Q: What chemical problem does this site on the bacterial Ada DNA repair metal-binding domain-containing protein pose?

A: A helix and nearby loops and strands set charged side chains of both signs beside hydrophobic ones. An antibody Fv has to cover the oily surface without burying unpaired charges.

Q: The target sequence is: MELLRSDGARWNAMVNKRLDGLDPFVIAVRTTGIYCRVGCPARTPHRENIVFMDSAGQAREAGFRACKRCRPDAGDLSPWRSARDR

The starting Fv, numbered sequentially along each chain, is: VH: EVQLVESGGALVQPGRSLRLSCAASGFTIGEAAMHWVRQAPGKGLEWVSGIMGYGVLAGYADSVKGRFTISRDNAKNSLYLQVNSLRAEDTALYYCVKQKALITESGSVGYVLLYWGQGTLVTVSS VL: DIVMTQFPLSLPVTPGEPASISCRSSQSVIDDDGDNLLDWYLQKPGQSPQLLIYLASNRFSGVPDRFSGSGSGTDFTLKISRVEAEDVGVYYCMQSLEPRTFGQGTRLEIK

In silico complex, binder last:
């Protein structure tokens, strides 16, 4: 249960694009103060600058703002997908 | 319920230092964006410093940069402001403030200064 | 820093009459989403500040509908349609586009 939400598990799932079976989460970036969907095309932050969070609400309460590109504030936290992949 | 109780204000001479404390209850301080706002006697509000949750960015007003340091202790659920090299113009009531994210029906987000303590008074006088 | 200037600084009002407070910023407070990062606070005598309006025009929960905010960019207005005795206090605008700055405050008094 906690292993599915650990920073290590979330990092590995994101890097390897194996997100099936994980609860949704967001990527908050320490250096910019912005949070993103998994797979956001605008961001490739170093792991040490990532704070993994369970929800957009958690990120907002910590003071992070939503990424304009991947719009993690748009209601669900499904990984970002291009229009072609839809 | 959110509660914030400030302490550590005192009467001190110019050039001295103080550590202001804010004990929080009703929420986890390490997960919230927090601020210090001050108000000189009979004057308006002045934002002093803020810190994001999860040990992320801190900011300072130009008037206090290099002299003041915001920090927190998650184990004590407390926010601090170290105030060094105090000047007469630092005389003020210092409020601890919790930020809240408010979402409009259109999806816009306001990051507002919603919960305020009662303040702790710092008086700098020779 | 963005300088916030309020007008008037003192506002005596007869109960039941409207009141209007202006706030001007030294530069636009619109963010990349087009939102005006401008909030209004009231500090009643002897109390900590309380939120009235956020994002220029949105009333916070529990704020009476006689309060309204308007404006965009650099010019903002808070209106009270019918002033009541409980509205006495100092009103502050605040921008949050950059490090937060408040206006000087407008003291509303019953005359």
């Amino acid at each position: 249960m906690e292993l599915l939400r650990s920073d290590g598990a979330r990092w590995n799932a994101m890097v390897n694009k194996r997100l099936d079976g994980l609860d949704p989460f967001v990527i908050a970036v320490r250096t910019t103060g912005i949070y993103c969907r998994v797979g956001c095309p605008a961001r490739t932050p170093h792991r040490e600058n990532i704070v993994f969070m369970d929800s957009a609400g958690q990120a907002r309460e910590a003071g992070f703002r939503a990424c304009k590109r991947c719009r993690p504030d748009a209601g669900d936290l499904s990984p970002w997908r291009s229009a072609r992949d839809r | 319920e959110v509660q914030l109780v400030e302490s550590g204000g005192a009467l001190v001479q110019p050039g001295r230092s103080l550590r202001l404390s804010c004990a929080a209850s009703g929420f986890t301080i390490g997960e919230a964006a927090m601020h210090w706002v001050r108000q000189a006697p009979g004057k308006g509000l002045e934002w002093v410093s803020g810190i994001m949750g999860y040990g992320v960015l801190a900011g300072y007003a130009d008037s206090v940069k290099g002299r003041f340091t915001i920090s927190r202790d998650n184990a004590k659920n407390s926010l601090y402001l170290q105030v060094n090299s105090l000047r007469a113009e630092d005389t003020a009531l210092y409020y601890c403030v919790k930020q809240k994210a408010l979402i409009t029906e259109s999806g816009s987000v306001g990051y507002v200064l919603l919960y305020w303590g009662q303040g702790t008074l710092v008086t700098v006088s020779s | 820093d963005i300088v916030m200037t309020q007008f008037p600084l003192s506002l005596p009002v007869t109960p039941g009459e409207p009141a209007s407070i202006s706030c001007r910023s030294s530069q636009s407070v619109i963010d990349d989403d087009g939102d005006n990062l401008l909030d209004w606070y009231l500090q009643k005598p002897g109390q900590s500040p309380q939120l009235l309006i956020y994002l220029a025009s949105n009333r916070f929960s529990g704020v009476p509908d006689r309060f309204s905010g308007s404006g965009s960019g650099t010019d903002f207005t808070l209106k009270i349609s019918r002033v009541e005795a409980e509205d006495v206090g100092v009103y502050y605008c605040m921008q949050s586009l950059e490090p937060r700055t408040f206006g000087q405050g407008t003291r509303l008094e019953i005359k």

What kind of evidence is there?

A: All structures and binding changes here are computed, with none observed experimentally.

Q: In what direction, if any, would VH Y54D move binding?

A: Downward, by prediction. In CDR-H2, the tyrosine lies against target V51, M53, Q58 and A62 and hydrogen-bonds to Q58 and the R30 backbone. Aspartate only grazes R30 and V51, and is probably too short and polar for this patch. VH E31 gains a backbone hydrogen bond with target A62, but the starting design remains the parent.

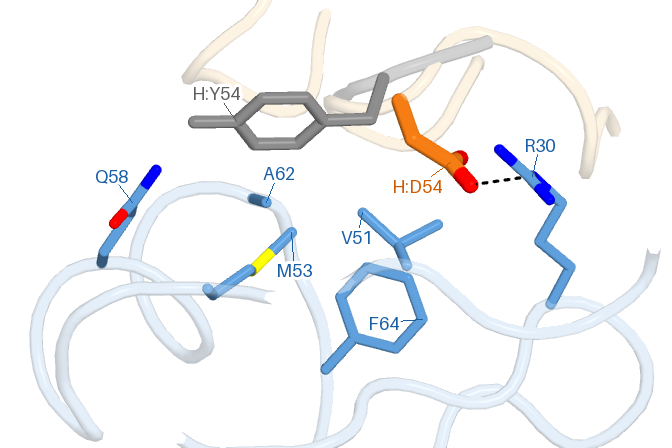
VH Y54D near target R30, V51, M53, Q58, A62 and F64, with the old side chain gray, the new one orange and target residues blue. Each close-up shows one of several predicted models, with close polar atoms joined by dashes; the text follows the consensus of the predictions, so the two can differ.

Q: Should VH A33V/G55Y/Y111D with VL D33Y go into affinity maturation?

A: No; predicted binding falls sharply, and the mutant has no reliable placement. In the parent, VH A33 bonds backbone to backbone with target E61, and VH G55 brushes R30. VH Y111 rests on target R60, G63 and R65, while VL D33 forms a salt bridge with K68. The blame cannot be apportioned.

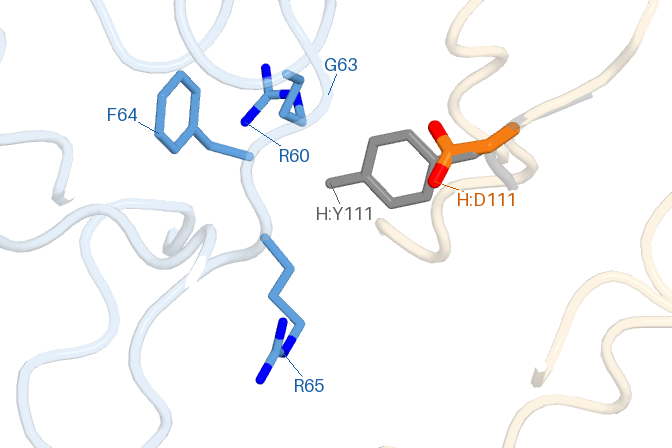
VH Y111D with target R60, G63, F64 and R65.

Q: Which binds more strongly, VH G53M/I103Q or the parent?

A: The parent, by a wide predicted margin; the mutant's position is uncertain. VH I103 only skims target R60, but VH G53 makes a backbone hydrogen bond with A62. So close an approach may leave no room for methionine, though the pair cannot establish that.

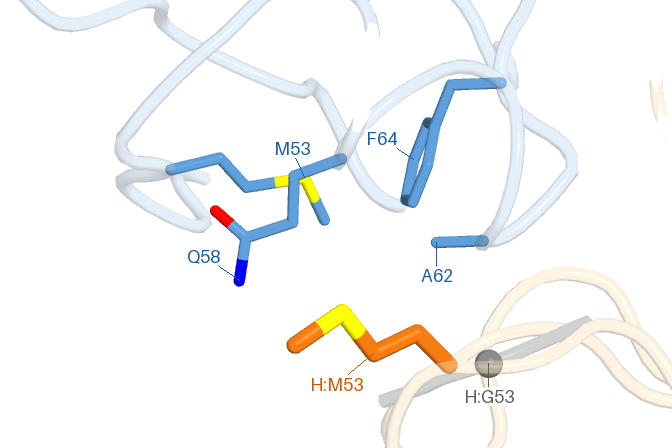
VH G53M with target M53, Q58, A62 and F64.

Q: Is VH K98D neutral for binding?

A: Yes, about neutral in the prediction. This CDR-H3 lysine loses its salt bridge with target E61, and aspartate finds no steady partner. VH K100 stops nestling against E61 but keeps its own salt bridge, which may explain the tolerance. The parent stays.

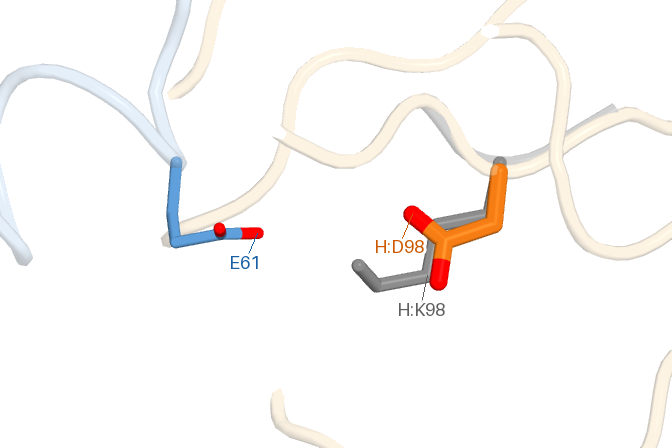
VH K98D with target E61.

Q: How does VH V56Y/I103P look?

A: Unremarkable, with predicted binding about unchanged. Neither valine nor tyrosine at VH 56 steadily touches the target, and proline gives up only a glancing contact with target R60. Neither mutation is kept.

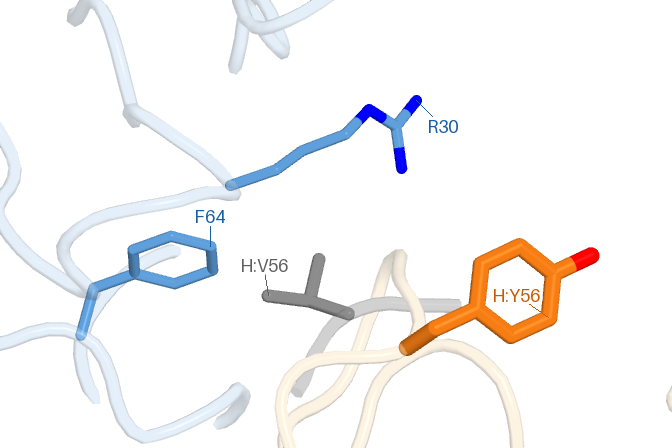
VH V56Y with target R30 and F64.

Q: Which way would VH G53N/L57I with VL D32S/D33R move binding?

A: Steeply downward in the model, with no trustworthy arrangement. VH G53 gains a side chain beside target A62, while VH L57 has only faint contacts with R30 and T31 at stake. Both CDR-L1 aspartates, which meet target K68, are removed, and arginine could repel that lysine. No single cause is isolated.

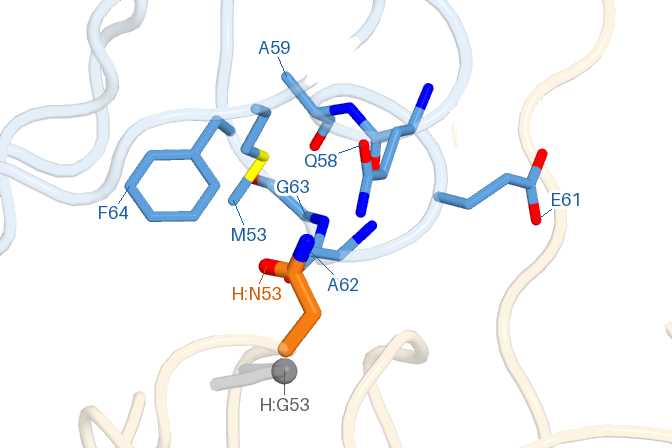
VH G53N, overlaid on the parent's pose, with target M53, Q58, A59, E61, A62, G63 and F64.

Q: Should VH V56H/Y111M go forward?

A: No; it is expected to undermine binding. Histidine, like valine, makes no steady contact. Methionine keeps target R60 but loses G63, R65 and the tyrosine's hydrogen bond to the F64 backbone. A flexible chain probably covers this surface less well than a ring, though both mutations may matter.

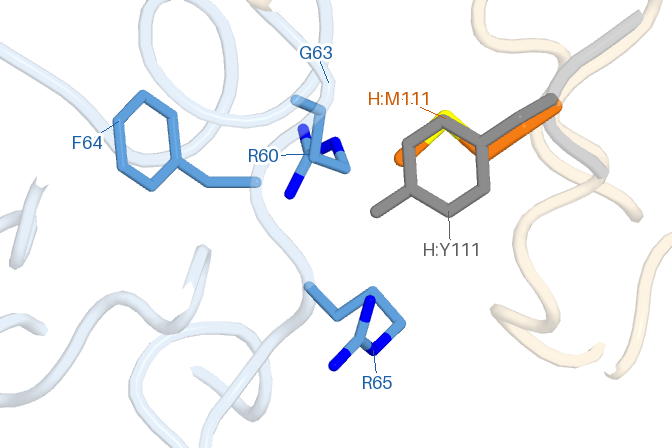
VH Y111M with target R60, G63, F64 and R65.

Q: Rank VH T104P against the parent.

A: The mutant is predicted to bind more strongly and becomes the parent. Neither residue steadily touches the target, so contacts do not explain the gain. Proline restricts the backbone and might hold CDR-H3 in a useful shape.

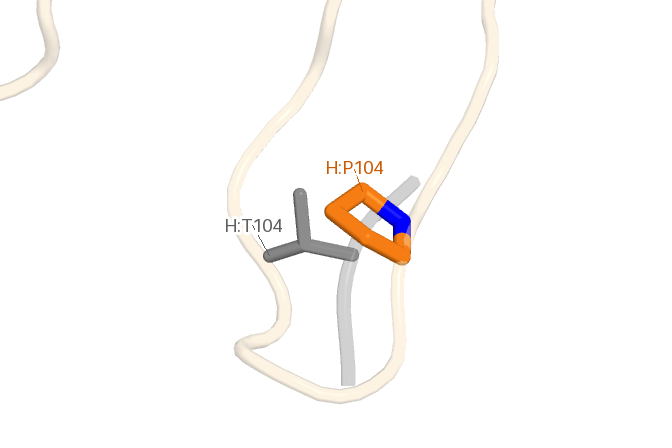
VH T104P, with no target residue close enough to draw.

Q: Is VH Y54W a neutral change?

A: Yes, roughly, as modelled. Tryptophan still covers target V51, M53 and Q58, though it loses the A62 contact and the hydrogen bonds to R30 and Q58. Set beside the aspartate result, this suggests that aromatic coverage matters more than those bonds. The parent keeps tyrosine.

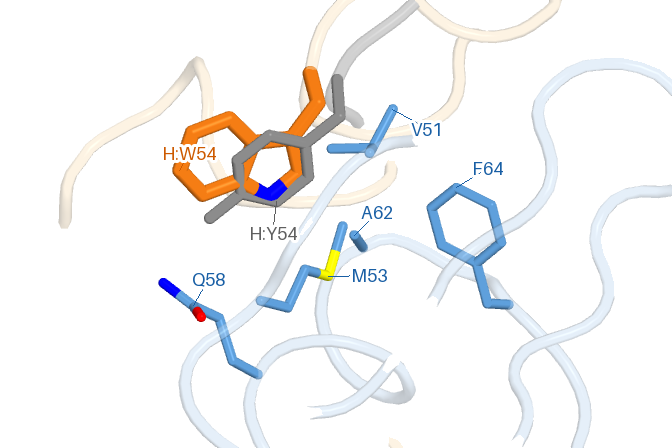
VH Y54W with target V51, M53, Q58, A62 and F64.

Q: What is the outlook for VH G53E/Y54F?

A: Very poor; predicted binding deteriorates greatly, and no dependable complex emerges. Phenylalanine keeps the ring but lacks the hydroxyl, while glutamate adds bulk and charge beside target A62. Since tryptophan is tolerated, the glycine replacement is the likelier culprit.

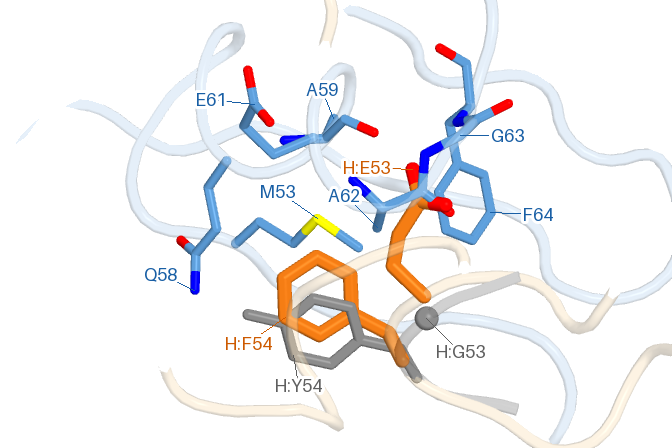
VH G53E/Y54F, overlaid on the parent's pose, with target M53, Q58, A59, E61, A62, G63 and F64.

Q: In what direction would VH M52Y shift binding?

A: Far downward, according to the prediction, leaving the binding mode unresolved. Methionine fits against target G33, G63 and F64. Glycines expose the backbone, which a pliable side chain can follow closely; a broad, rigid ring probably cannot fit there.

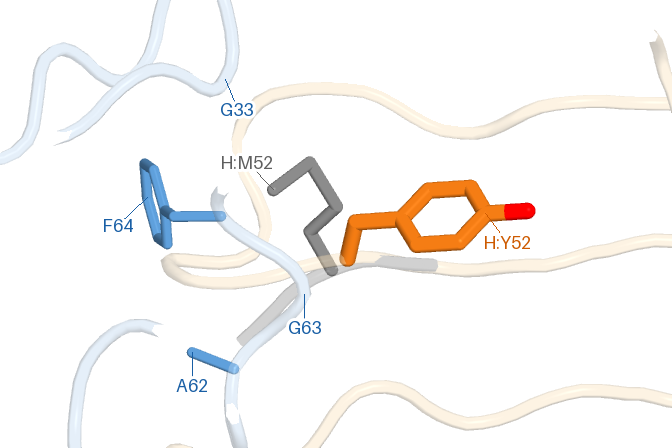
VH M52Y, overlaid on the parent's pose, with target G33, A62, G63 and F64.

Q: Does VH G53D belong in affinity maturation?

A: No; it seems to weaken modelled binding severely, and the Fv finds no convincing position. Here the glycine replacement acts alone. Together with the methionine, asparagine and glutamate mutants, it suggests that the backbone approach to target A62 needs glycine's small size or conformational freedom.

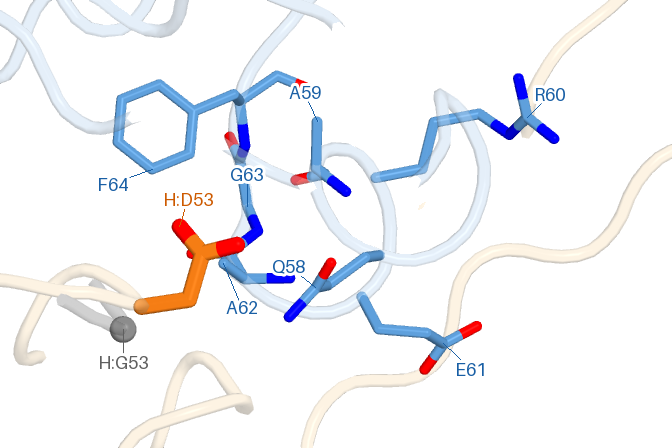
VH G53D, overlaid on the parent's pose, with target Q58, A59, R60, E61, A62, G63 and F64.

Q: Which is stronger, the parent or VH G30D/E31K with VL D33N/F60L?

A: The mutant, by prediction, and it becomes the parent. In CDR-H1, K31 keeps the backbone bond that E31 makes with target A62. VH 30 and VL 60 have no steady contacts before or after, and VL N33 only brushes target K68, which the aspartate leans against. Elsewhere, VH V56 settles onto target R30 and F64, while VH Y54 eases off Q58. The new packing may help, but no one mutation earns the credit.

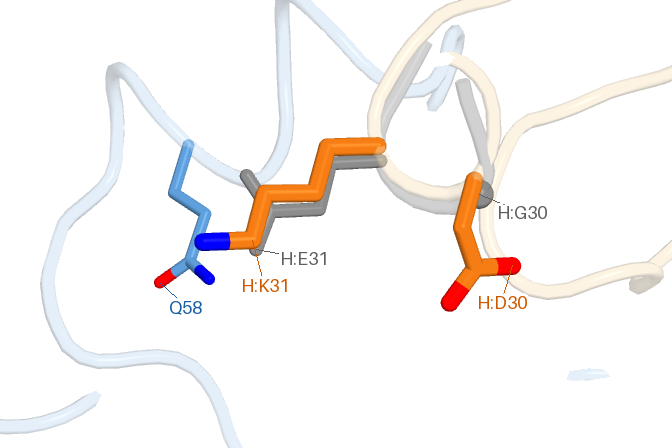
VH G30D/E31K with target Q58.

Q: Is VH A33V/V109F neutral?

A: No, it is predicted to be strongly detrimental. V33 keeps the backbone bond with target E61 and adds contact with A62; F109 keeps R60 and reaches D73. However, VH K31 loses its bond to target A62, VH M52 leaves G33, and VH K98 loses its salt bridge. The added bulk may displace the surrounding interface, so the parent stays.

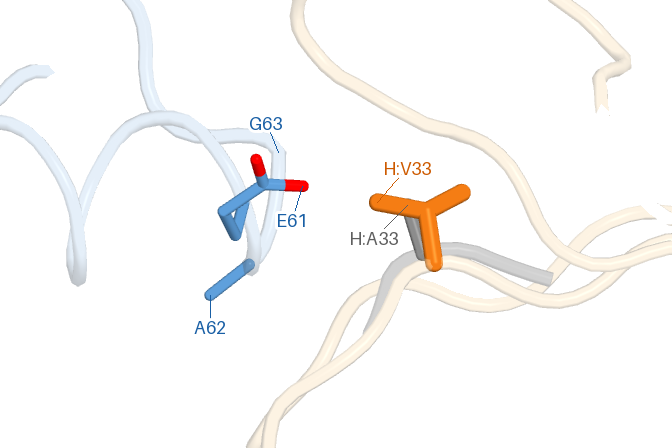
VH A33V with target E61, A62 and G63.

Q: How does VH A58P/Y111F look?

A: Promising: predicted binding improves, making this the parent. Phenylalanine gives up the hydrogen bond to the target F64 backbone, but retains R60 and R65 and adds G63, which tyrosine does not reach in the preceding parent. The hydroxyl therefore seems dispensable. Neither alanine nor proline at VH 58 makes steady contact, though proline could contribute through loop shape.

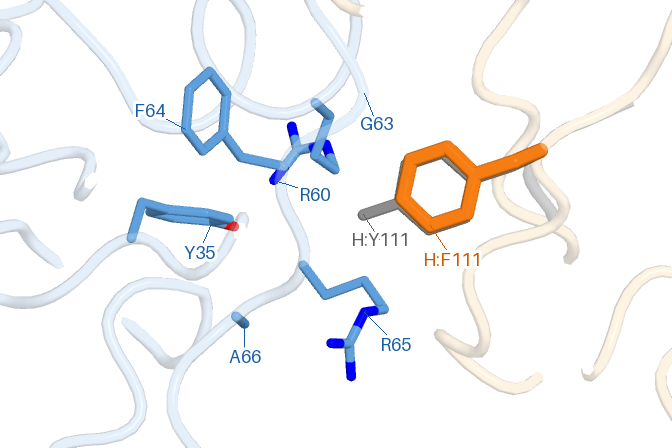
VH Y111F with target Y35, R60, G63, F64, R65 and A66.

Q: Where would VH V56I/F111V take binding?

A: Downward, in the model. I56 loses target R30 and F64, and V111 retains only R60. VH L57, Q99 and A101 find new contacts with target T32, the R60 backbone and G57, respectively. Meanwhile, VH K100 loosens against target E61, and VH A101 and I103 slip off R60. Losing the ring is a plausible cause, as with methionine, but neither replacement is isolated. The parent stays.

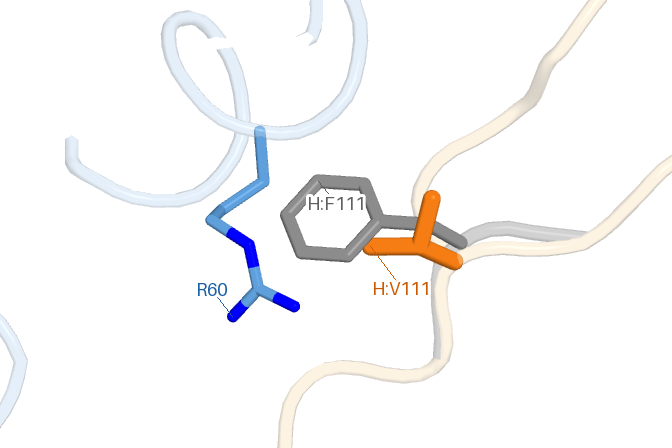
VH F111V, with the parent overlaid on the mutant's pose, beside target R60.

Q: Which design is best overall?

A: The one carrying VH G30D/E31K/A58P/T104P/Y111F and VL D33N/F60L. It is predicted to bind far better than the start, with a confidently modelled interface. Its sequence is: VH: EVQLVESGGALVQPGRSLRLSCAASGFTIDKAAMHWVRQAPGKGLEWVSGIMGYGVLPGYADSVKGRFTISRDNAKNSLYLQVNSLRAEDTALYYCVKQKALIPESGSVGFVLLYWGQGTLVTVSS VL: DIVMTQFPLSLPVTPGEPASISCRSSQSVIDDNGDNLLDWYLQKPGQSPQLLIYLASNRLSGVPDRFSGSGSGTDFTLKISRVEAEDVGVYYCMQSLEPRTFGQGTRLEIK

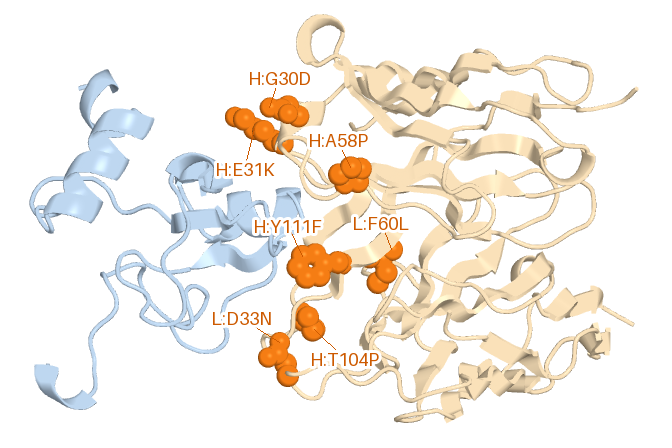
The final complex, with the target pale blue, the Fv pale orange and side chains that differ from the start as orange spheres.

Q: What does this target want from a binder?

A: The predictions favor a close backbone fit to target E61 and A62, made by VH K31, A33 and G53. Beside it, they favor flexible VH M52 against target G33, G63 and F64, and a large aromatic at VH 54 over V51 and M53.

They also favor a ring at VH 111 across target R60, G63 and R65, with VH A101, I103 and V109 flanking R60. VH K100 pairs with target E61, while VH K98 appears replaceable, and VL D32 meets target K68. Away from the contacts, proline at VH 104 helps.

The predictions argue against any side chain at VH 53, tyrosine at VH 52 and aspartate at VH 54. On evidence from combined mutations, they also discourage removing the ring at VH 111 or enlarging VH 33 and 109 together.